Our target is a CooT family nickel-binding protein, whose residues carry no prefix: MCLSKVYLREEGKDRLMVEEATRIAIGNDGTIEISSMFDENKNIHNCFIKEIDFIKSCTILGRKEDI

Our starting antibody Fv has heavy (H:) and light (L:) chains, each numbered sequentially: VH: QVQLVQSGAEVKKPGASVKLSCKASGYTFTNQYMNWVRQAPGQGLEWIGRINLKKGETSYAQKFQGRATLTADESTSTAYMELSSLRSEDTAVYFCARRGSDDYDRAFAYWGQGTLVTVSS VL: DIQMTQSPSSLSASVGDRVTITCRASQSSDKVVNWYQQKPGKAPKLLIYATDYLKSGVPSRFSGSGSGTDFTLTISSLQPEDFATYYCQQLDRGIATFGQGTKVEIK

Predicted starting complex, target first:
Amino acid sequence: MCLSKVYLREEGKDRLMVEEATRIAIGNDGTIEISSMFDENKNIHNCFIKEIDFIKSCTILGRKEDI
Amino acid sequence: QVQLVQSGAEVKKPGASVKLSCKASGYTFTNQYMNWVRQAPGQGLEWIGRINLKKGETSYAQKFQGRATLTADESTSTAYMELSSLRSEDTAVYFCARRGSDDYDRAFAYWGQGTLVTVSS
Amino acid sequence: DIQMTQSPSSLSASVGDRVTITCRASQSSDKVVNWYQQKPGKAPKLLIYATDYLKSGVPSRFSGSGSGTDFTLTISSLQPEDFATYYCQQLDRGIATFGQGTKVEIK
């Protein structure tokens, strides 16, 4: 069973944020909650889920534009 | 906001042990790691290990496995690093460090002031 | 284990110079690199995280780039306060590895 990698995509570049995510959830305030095997649990603000690739086992986040 | 305050300088003889402290303040953390990094005079930064302040789970650099012991007291928000069987090569400034508030930022944004440990005969 | 090798180990430069410091990871990966500045007697200070994100409050003359094995810190116009030692760092499943450092000295 592969664990999901989580990347932040900004300006066409992917930056690895979480190497082995075990859970990704969206909180009531739109915060992206990430649990991982090897790192602290994270609450990522001002981002949205842009893409989930089940074949590659990765999730791509985009940054929200402030309005 | 977040502050890491370390214990005072130590002078030790070879073969002794030292236990350093790092008190965190500024807000409540539930699932955070405290890292320990040392720097010998004129040398670079060397990661020793980390401890989860809530769970007590530890990881060590191979070089320090068996000599370094990391502990934490969640009730006082204090992390401890004990180094045994000291040698003159262990003379260094010891830092505690942790990541910043931006949850995708894994870099060490907060550092303690450092504690000088001198090991001399 | 991943090792990070910085180049050069030291350099001399004048105020206004463009300075480039490189950091090479021993293994190619999709991991990012962080950069720190340290002045004598002080704790390291985070400059750049996630390869090219500038930490809040850091002057825009600092920039980062790279991927895979090769990463770069650039100072576009060196200022007197930039004479310091610079360290790259990579994290791998919670394990931190620092480069050996690059000392930037006044010419």

All structures and binding effects here come from calculation, and only experiments could confirm them.

## Trial 1

We begin with H:Asp103Met, L:Val32Ile, L:Tyr53Thr and L:Arg93Tyr, and predicted binding is weaker. The set removes two charges, but neither the starting antibody nor the variant docks convincingly, so we have no contacts to explain the result. The start remains the parent sequence, our best so far.

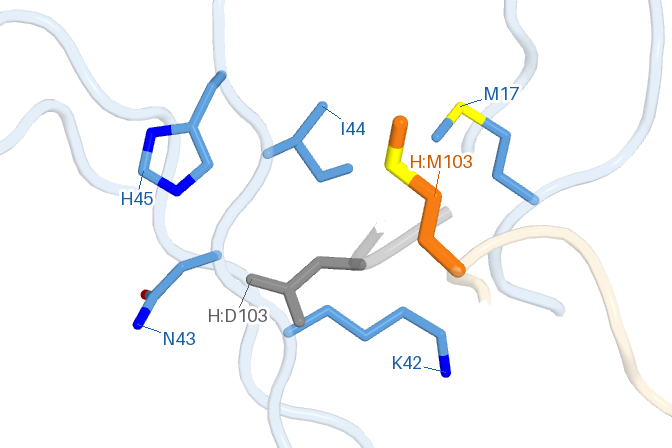
H:Asp103Met is shown with target Met17 and Lys42 to His45, with old side chains gray, new ones orange and target residues blue. Throughout, dashed lines are the polar contacts of just the one model drawn; the description keeps to bonds found in a majority of the models.

## Trial 2

Together, H:Asp103Leu, H:Tyr104Phe and L:Arg93Asn are predicted to be deleterious. The tip of CDR-H3 becomes more hydrophobic, yet no dependable binding mode appears. We keep the parent sequence.

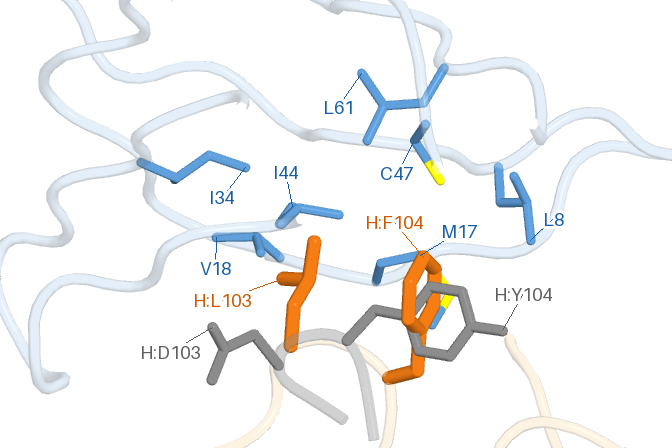
H:Asp103Leu and H:Tyr104Phe are shown with target residues including Met17, Val18 and Ile44.

## Trial 3

The combination of H:Asn31Ser, H:Asp103Ser, L:Asp30Ala and L:Tyr53Phe is disfavored by the calculation. Two carboxylates and a phenolic hydroxyl go, but with placement still uncertain, we cannot say which matters. We drop the set.

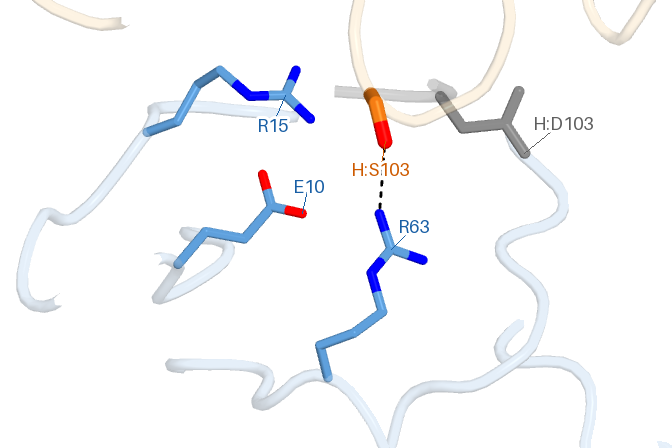
H:Asp103Ser is shown with target Glu10, Arg15 and Arg63, the old binder overlaid on the new pose.

## Trial 4

With H:Tyr104Gln, L:Asp30Glu and L:Lys31Trp, predicted binding is reduced. An aromatic ring leaves CDR-H3 and another enters CDR-L1, without settling the antibody on the target. The parent sequence stands.

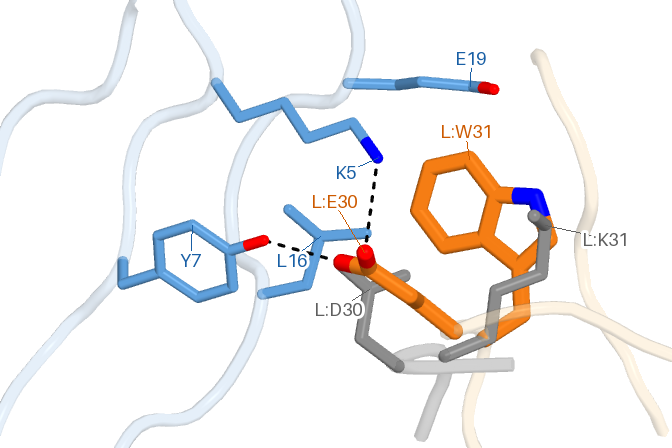
L:Asp30Glu and L:Lys31Trp are shown with target Lys5, Tyr7, Leu16 and Glu19.

## Trial 5

Next come H:Gln32Ile, H:Tyr33Phe, H:Arg50Tyr and L:Asp92His, and predicted binding is stronger. We now have an interface to read. H:Ile32 lies against Glu40 and hydrogen-bonds to it through its backbone. H:Phe33 rests on Phe38 and Asp39, while H:Tyr50 only grazes Phe38.

L:His92 hydrogen-bonds to Glu19, a carboxylate that the old aspartate would plausibly repel. We cannot divide the credit, and all four mutations enter the parent sequence.

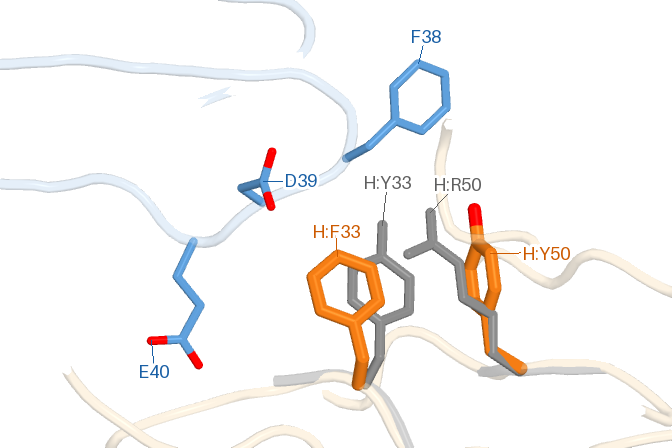
H:Tyr33Phe and H:Arg50Tyr are shown with target Phe38, Asp39 and Glu40, the old binder overlaid on the new pose.

## Trial 6

H:Gly100Asn, H:Tyr104Gly and L:Val32Asn are expected to enhance affinity as a group. H:Tyr104 has no stable partner, whereas the glycine hydrogen-bonds to Arg15 through its backbone, perhaps because the loop can now bend closer. H:Asn100 just reaches Glu40, and L:Asn32 sits on Leu16 as the valine does.

Elsewhere, H:Phe33 gains a backbone hydrogen bond to Glu40, while the salt bridges from H:Asp103 to Arg15 and H:Asp105 to Lys42 disappear. We carry all three mutations forward.

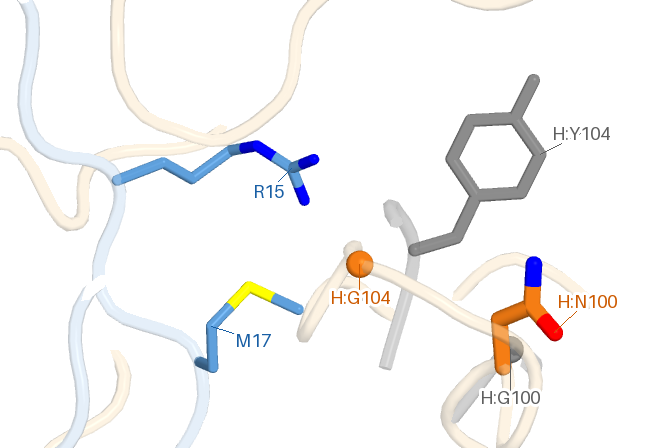
H:Tyr104Gly and H:Gly100Asn are shown with target Arg15 and Met17, the old binder overlaid on the new pose.

## Trial 7

After H:Phe33Glu, L:Asp52Ser and L:Tyr53His, predicted binding is much weaker. The variant has no reliable placement, so we reason from the parent sequence, which we keep. There, H:Phe33 covers Phe38, Asp39 and Glu40, an acidic patch likely to repel glutamate. L:Asp52 pairs with Lys13, which serine cannot do by charge, and L:Tyr53 leans on Lys13 and Arg15.

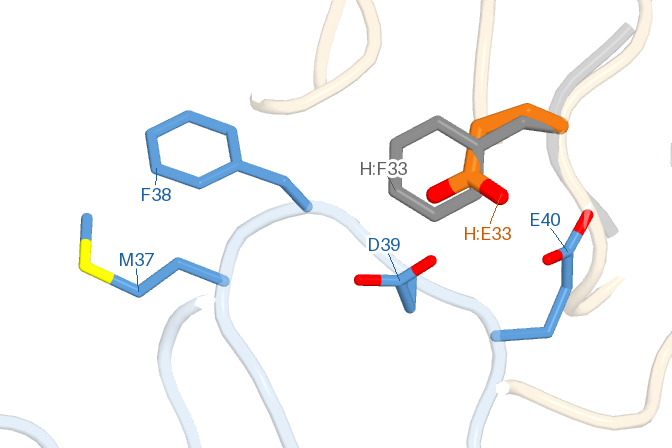
H:Phe33Glu is shown with target Met37 to Glu40, the variant overlaid on the earlier pose.

## Trial 8

The calculation strongly disfavors H:Asn31Tyr, H:Ser101Ala, H:Asp103Gly and L:Tyr49Asp together. H:Tyr31 loses the asparagine's hydrogen bond to the Asn41 backbone, though H:Ala101 still touches Glu40. Glycine at H:103 gives up both Ile44 packing and the Arg63 salt bridge.

L:Asp49 swaps packing on Arg15 for a salt bridge, but L:Asp52 and L:Tyr53 let go of Lys13. The new charge pairing apparently cannot offset these losses, and we discard the set.

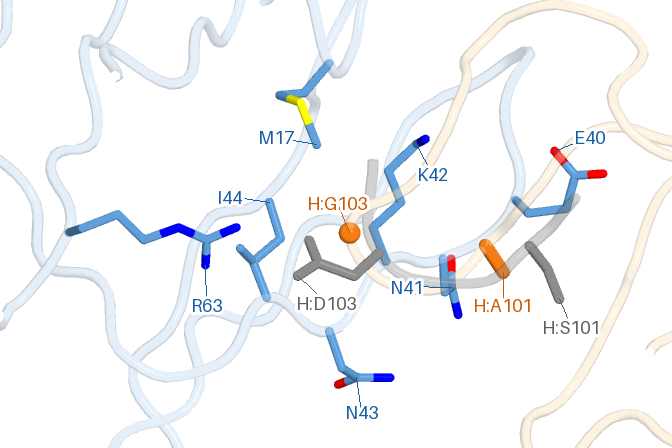
H:Ser101Ala and H:Asp103Gly are shown with target residues including Glu40, Ile44 and Arg63.

## Trial 9

Now we make H:Tyr50Arg, H:Asp103Glu, H:Asp105Lys and L:Ser29Thr, and predicted binding is improved. The restored H:Arg50 turns a glancing touch on Phe38 into a hydrogen bond with its backbone. H:Glu103 keeps the Arg63 salt bridge and adds a backbone hydrogen bond to Arg15; its extra length may let the loop shift while staying paired.

H:Lys105 merely brushes Arg15, and L:29 stays out of steady contact. Although H:Phe33 leaves Phe38 and Asp39, this variant becomes the parent sequence.

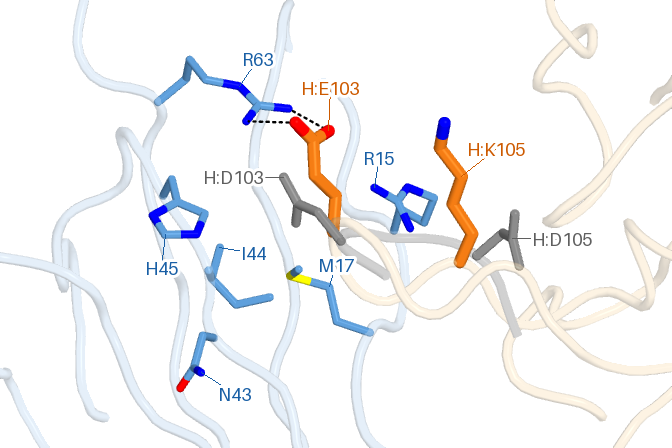
H:Asp103Glu and H:Asp105Lys are shown with target residues including Arg15, Ile44 and Arg63.

## Trial 10

H:Asn31Thr, H:Phe33Tyr and H:Arg106Asp are expected to reduce affinity sharply. In the parent sequence, H:Arg106 lies across Leu16 and Met17 and forms salt bridges with Glu19 and Asp39. Aspartate finds Lys42 instead, but sits near the like charge of Asp39, a plausible penalty.

The pose shifts, H:31 moves from Asn41 to Glu40, H:Tyr33 lacks the backbone bond to Glu40, and CDR-H3 loses its backbone bonds to Arg15. None of the mutations is kept.

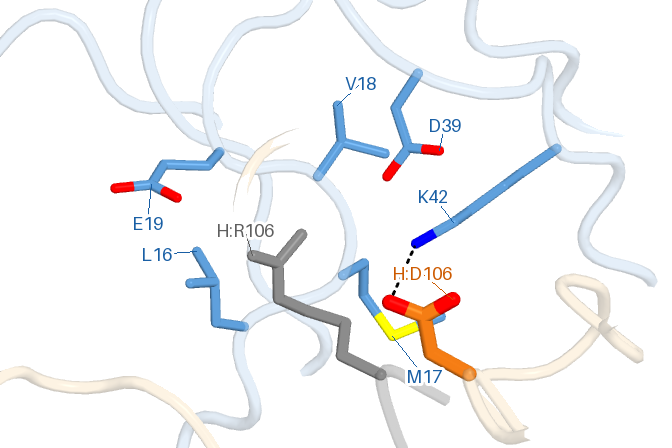
H:Arg106Asp is shown with target Leu16 to Glu19, Asp39 and Lys42.

## Trial 11

The set H:Phe33Asn, H:Arg99Pro and H:Lys105Pro is predicted to be beneficial. H:Asn33 retains the packing and backbone bond to Glu40 and adds a side-chain hydrogen bond, which phenylalanine cannot offer.

H:Pro99 surrenders arginine's salt bridges with Asp39 and Glu40, but also removes a positive charge near Lys42. H:Pro105, like the lysine, hardly meets Arg15. The prolines may stiffen CDR-H3, where H:Asp102 now bonds to the Asn43 backbone. All three join the parent sequence.

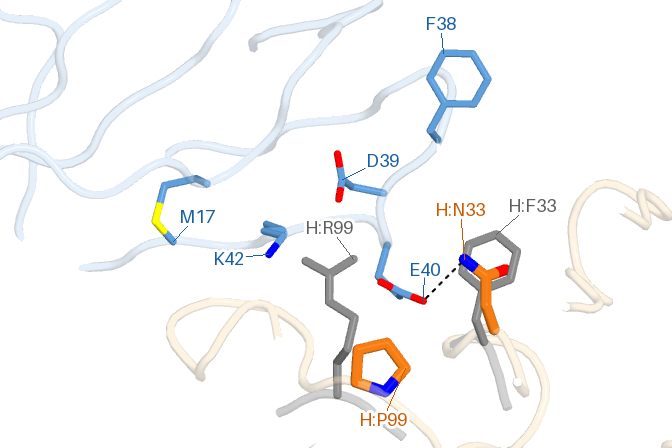
H:Phe33Asn and H:Arg99Pro are shown with target Met17, Phe38 to Glu40 and Lys42.

## Trial 12

For H:Glu103Asp, H:Pro105Lys and L:Ile95Arg, predicted binding is reduced. The shorter H:Asp103 pairs with both Arg15 and Arg63, but loses glutamate's packing on Ile44 and hydrogen bond to the His45 backbone. H:Lys105 gains a backbone bond to Lys42, and L:95 has no lasting contact either way.

Meanwhile, H:Asn33 loosens its hold on Glu40 and H:Asp102 loses its bond to Asn43. Loop fit may matter more here than added charge pairing. We stay with the parent sequence.

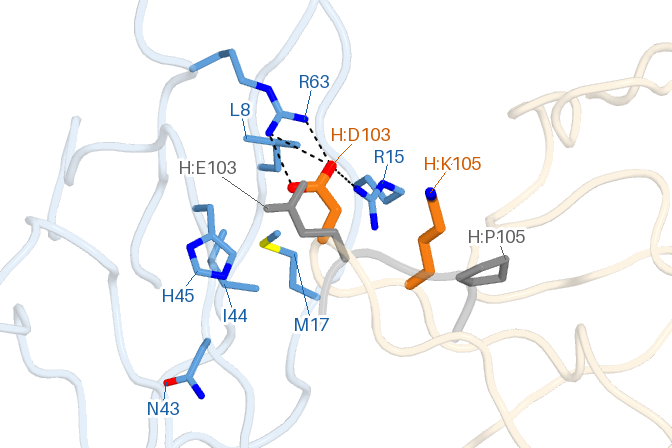
H:Glu103Asp and H:Pro105Lys are shown with target residues including Arg15, Ile44, His45 and Arg63.

## Trial 13

Combining H:Pro99Ser, H:Gly104Pro, H:Arg106Tyr and L:Tyr49His makes predicted binding far weaker. H:Ser99 gains a hydrogen bond to Glu40, and L:His49 stays against Arg15. H:Pro104, which has no backbone NH, trades glycine's bond to Arg15 for packing on Met17.

H:Tyr106 spreads over Val18, Asp39, Glu40 and Lys42 but cannot replace arginine's salt bridges. Again the pose shifts when that arginine goes, suggesting that it helps position the antibody. The parent sequence is unchanged.

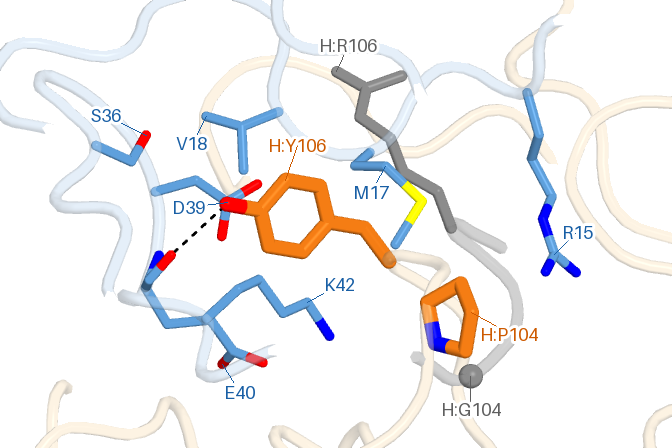
H:Arg106Tyr and H:Gly104Pro are shown with target residues including Arg15, Met17, Asp39 and Glu40.

## Trial 14

H:Ile32Leu, H:Arg50His, H:Ser101Gly and L:Asn32Leu are predicted to be strongly deleterious together. The leucines preserve the packing on Glu40 and Leu16, respectively, but the shorter H:His50 loses the bond to the Phe38 backbone.

H:Gly101, previously a serine skimming Glu40 and Asn41, bonds to Lys42 through its backbone. H:Gly104 also turns to Lys42, and both it and H:Glu103 release Arg15, perhaps because the loop is more flexible. We set these mutations aside.

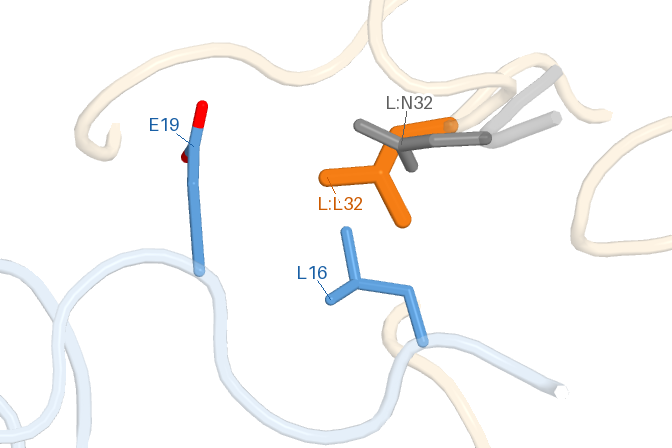
L:Asn32Leu is shown with target Leu16 and Glu19.

## Trial 15

With H:Arg50Met, L:Asp30Gly, L:Asp52Thr and L:Tyr53Ile, expected affinity falls steeply. No trustworthy complex emerges, but the parent sequence, which we retain, shows what is at stake. L:Asp30 pairs with Lys5 and hydrogen-bonds to Tyr7, L:Asp52 pairs with Lys13, and L:Tyr53 covers Lys13 and Arg15. The replacements lack those charges and that ring, and methionine cannot donate arginine's hydrogen bond to Phe38.

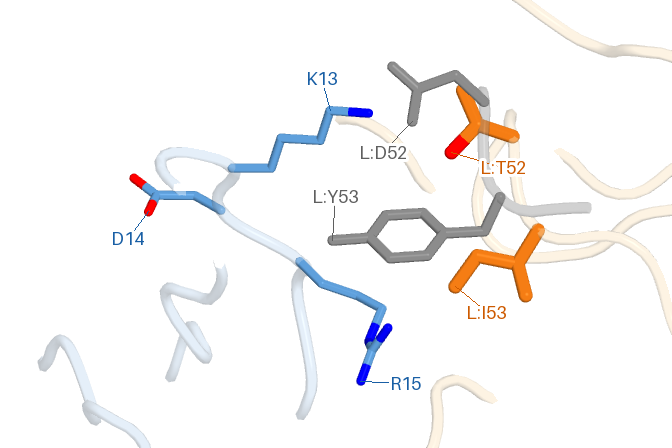
L:Tyr53Ile and L:Asp52Thr are shown with target Lys13, Asp14 and Arg15.

## Trial 16

H:Ile32Phe, H:Asn33Tyr, H:Glu103Asp and L:His92Ser are heavily disfavored by the calculation. The variant cannot be placed with confidence, so our explanations are tentative. Two rings may crowd Glu40 where isoleucine and asparagine fit, aspartate may fall short of Ile44 and His45, and serine may not reach histidine's partner, Glu19. The parent sequence stays.

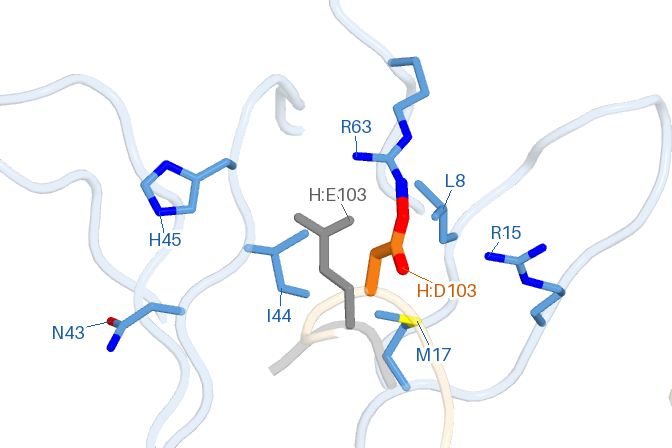
H:Glu103Asp is shown with target residues including Arg15, Ile44, His45 and Arg63.

## What the predictions favor

The best design comes from trial 11, with a confidently modelled interface and far stronger predicted binding than the start: VH: QVQLVQSGAEVKKPGASVKLSCKASGYTFTNINMNWVRQAPGQGLEWIGRINLKKGETSYAQKFQGRATLTADESTSTAYMELSSLRSEDTAVYFCARPNSDEGPRAFAYWGQGTLVTVSS VL: DIQMTQSPSSLSASVGDRVTITCRASQSTDKNVNWYQQKPGKAPKLLIYATDYLKSGVPSRFSGSGSGTDFTLTISSLQPEDFATYYCQQLHRGIATFGQGTKVEIK

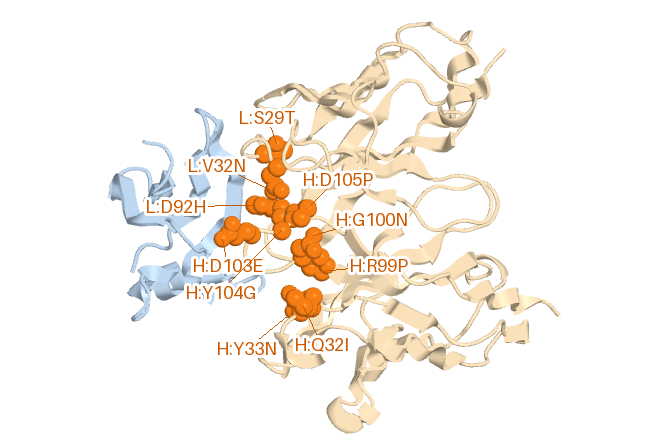
The final complex shows the target in pale blue, the binder in pale orange and side chains that differ from the start as orange spheres.

Because mutations always arrive in groups, individual preferences remain inferences. On the target's acidic side, the predictions favor H:Ile32 for packing and a small hydrogen-bond donor, H:Asn33, against Glu40. They favor H:Arg106 between Glu19 and Asp39, L:His92 at Glu19, and L:Arg93 at Glu20 and Phe38. Long donors, H:Arg50 and H:Lys55, reach the backbone from Ser36 to Phe38.

On the basic side, they favor carboxylates: L:Asp30 for Lys5, L:Asp52 for Lys13 and the longer H:Glu103 for Arg63. L:Tyr49 and L:Tyr53 supply rings against Arg15. CDR-H3, with prolines at H:99 and H:105 and glycine at H:104, hydrogen-bonds to Arg15, Asn43 and His45.

The calculations argue against acids facing Asp39 and Glu40, tyrosine at H:33, removing the light chain's charge partners for the lysines, and trading the CDR-H3 backbone bonds to Arg15 for contacts with Lys42.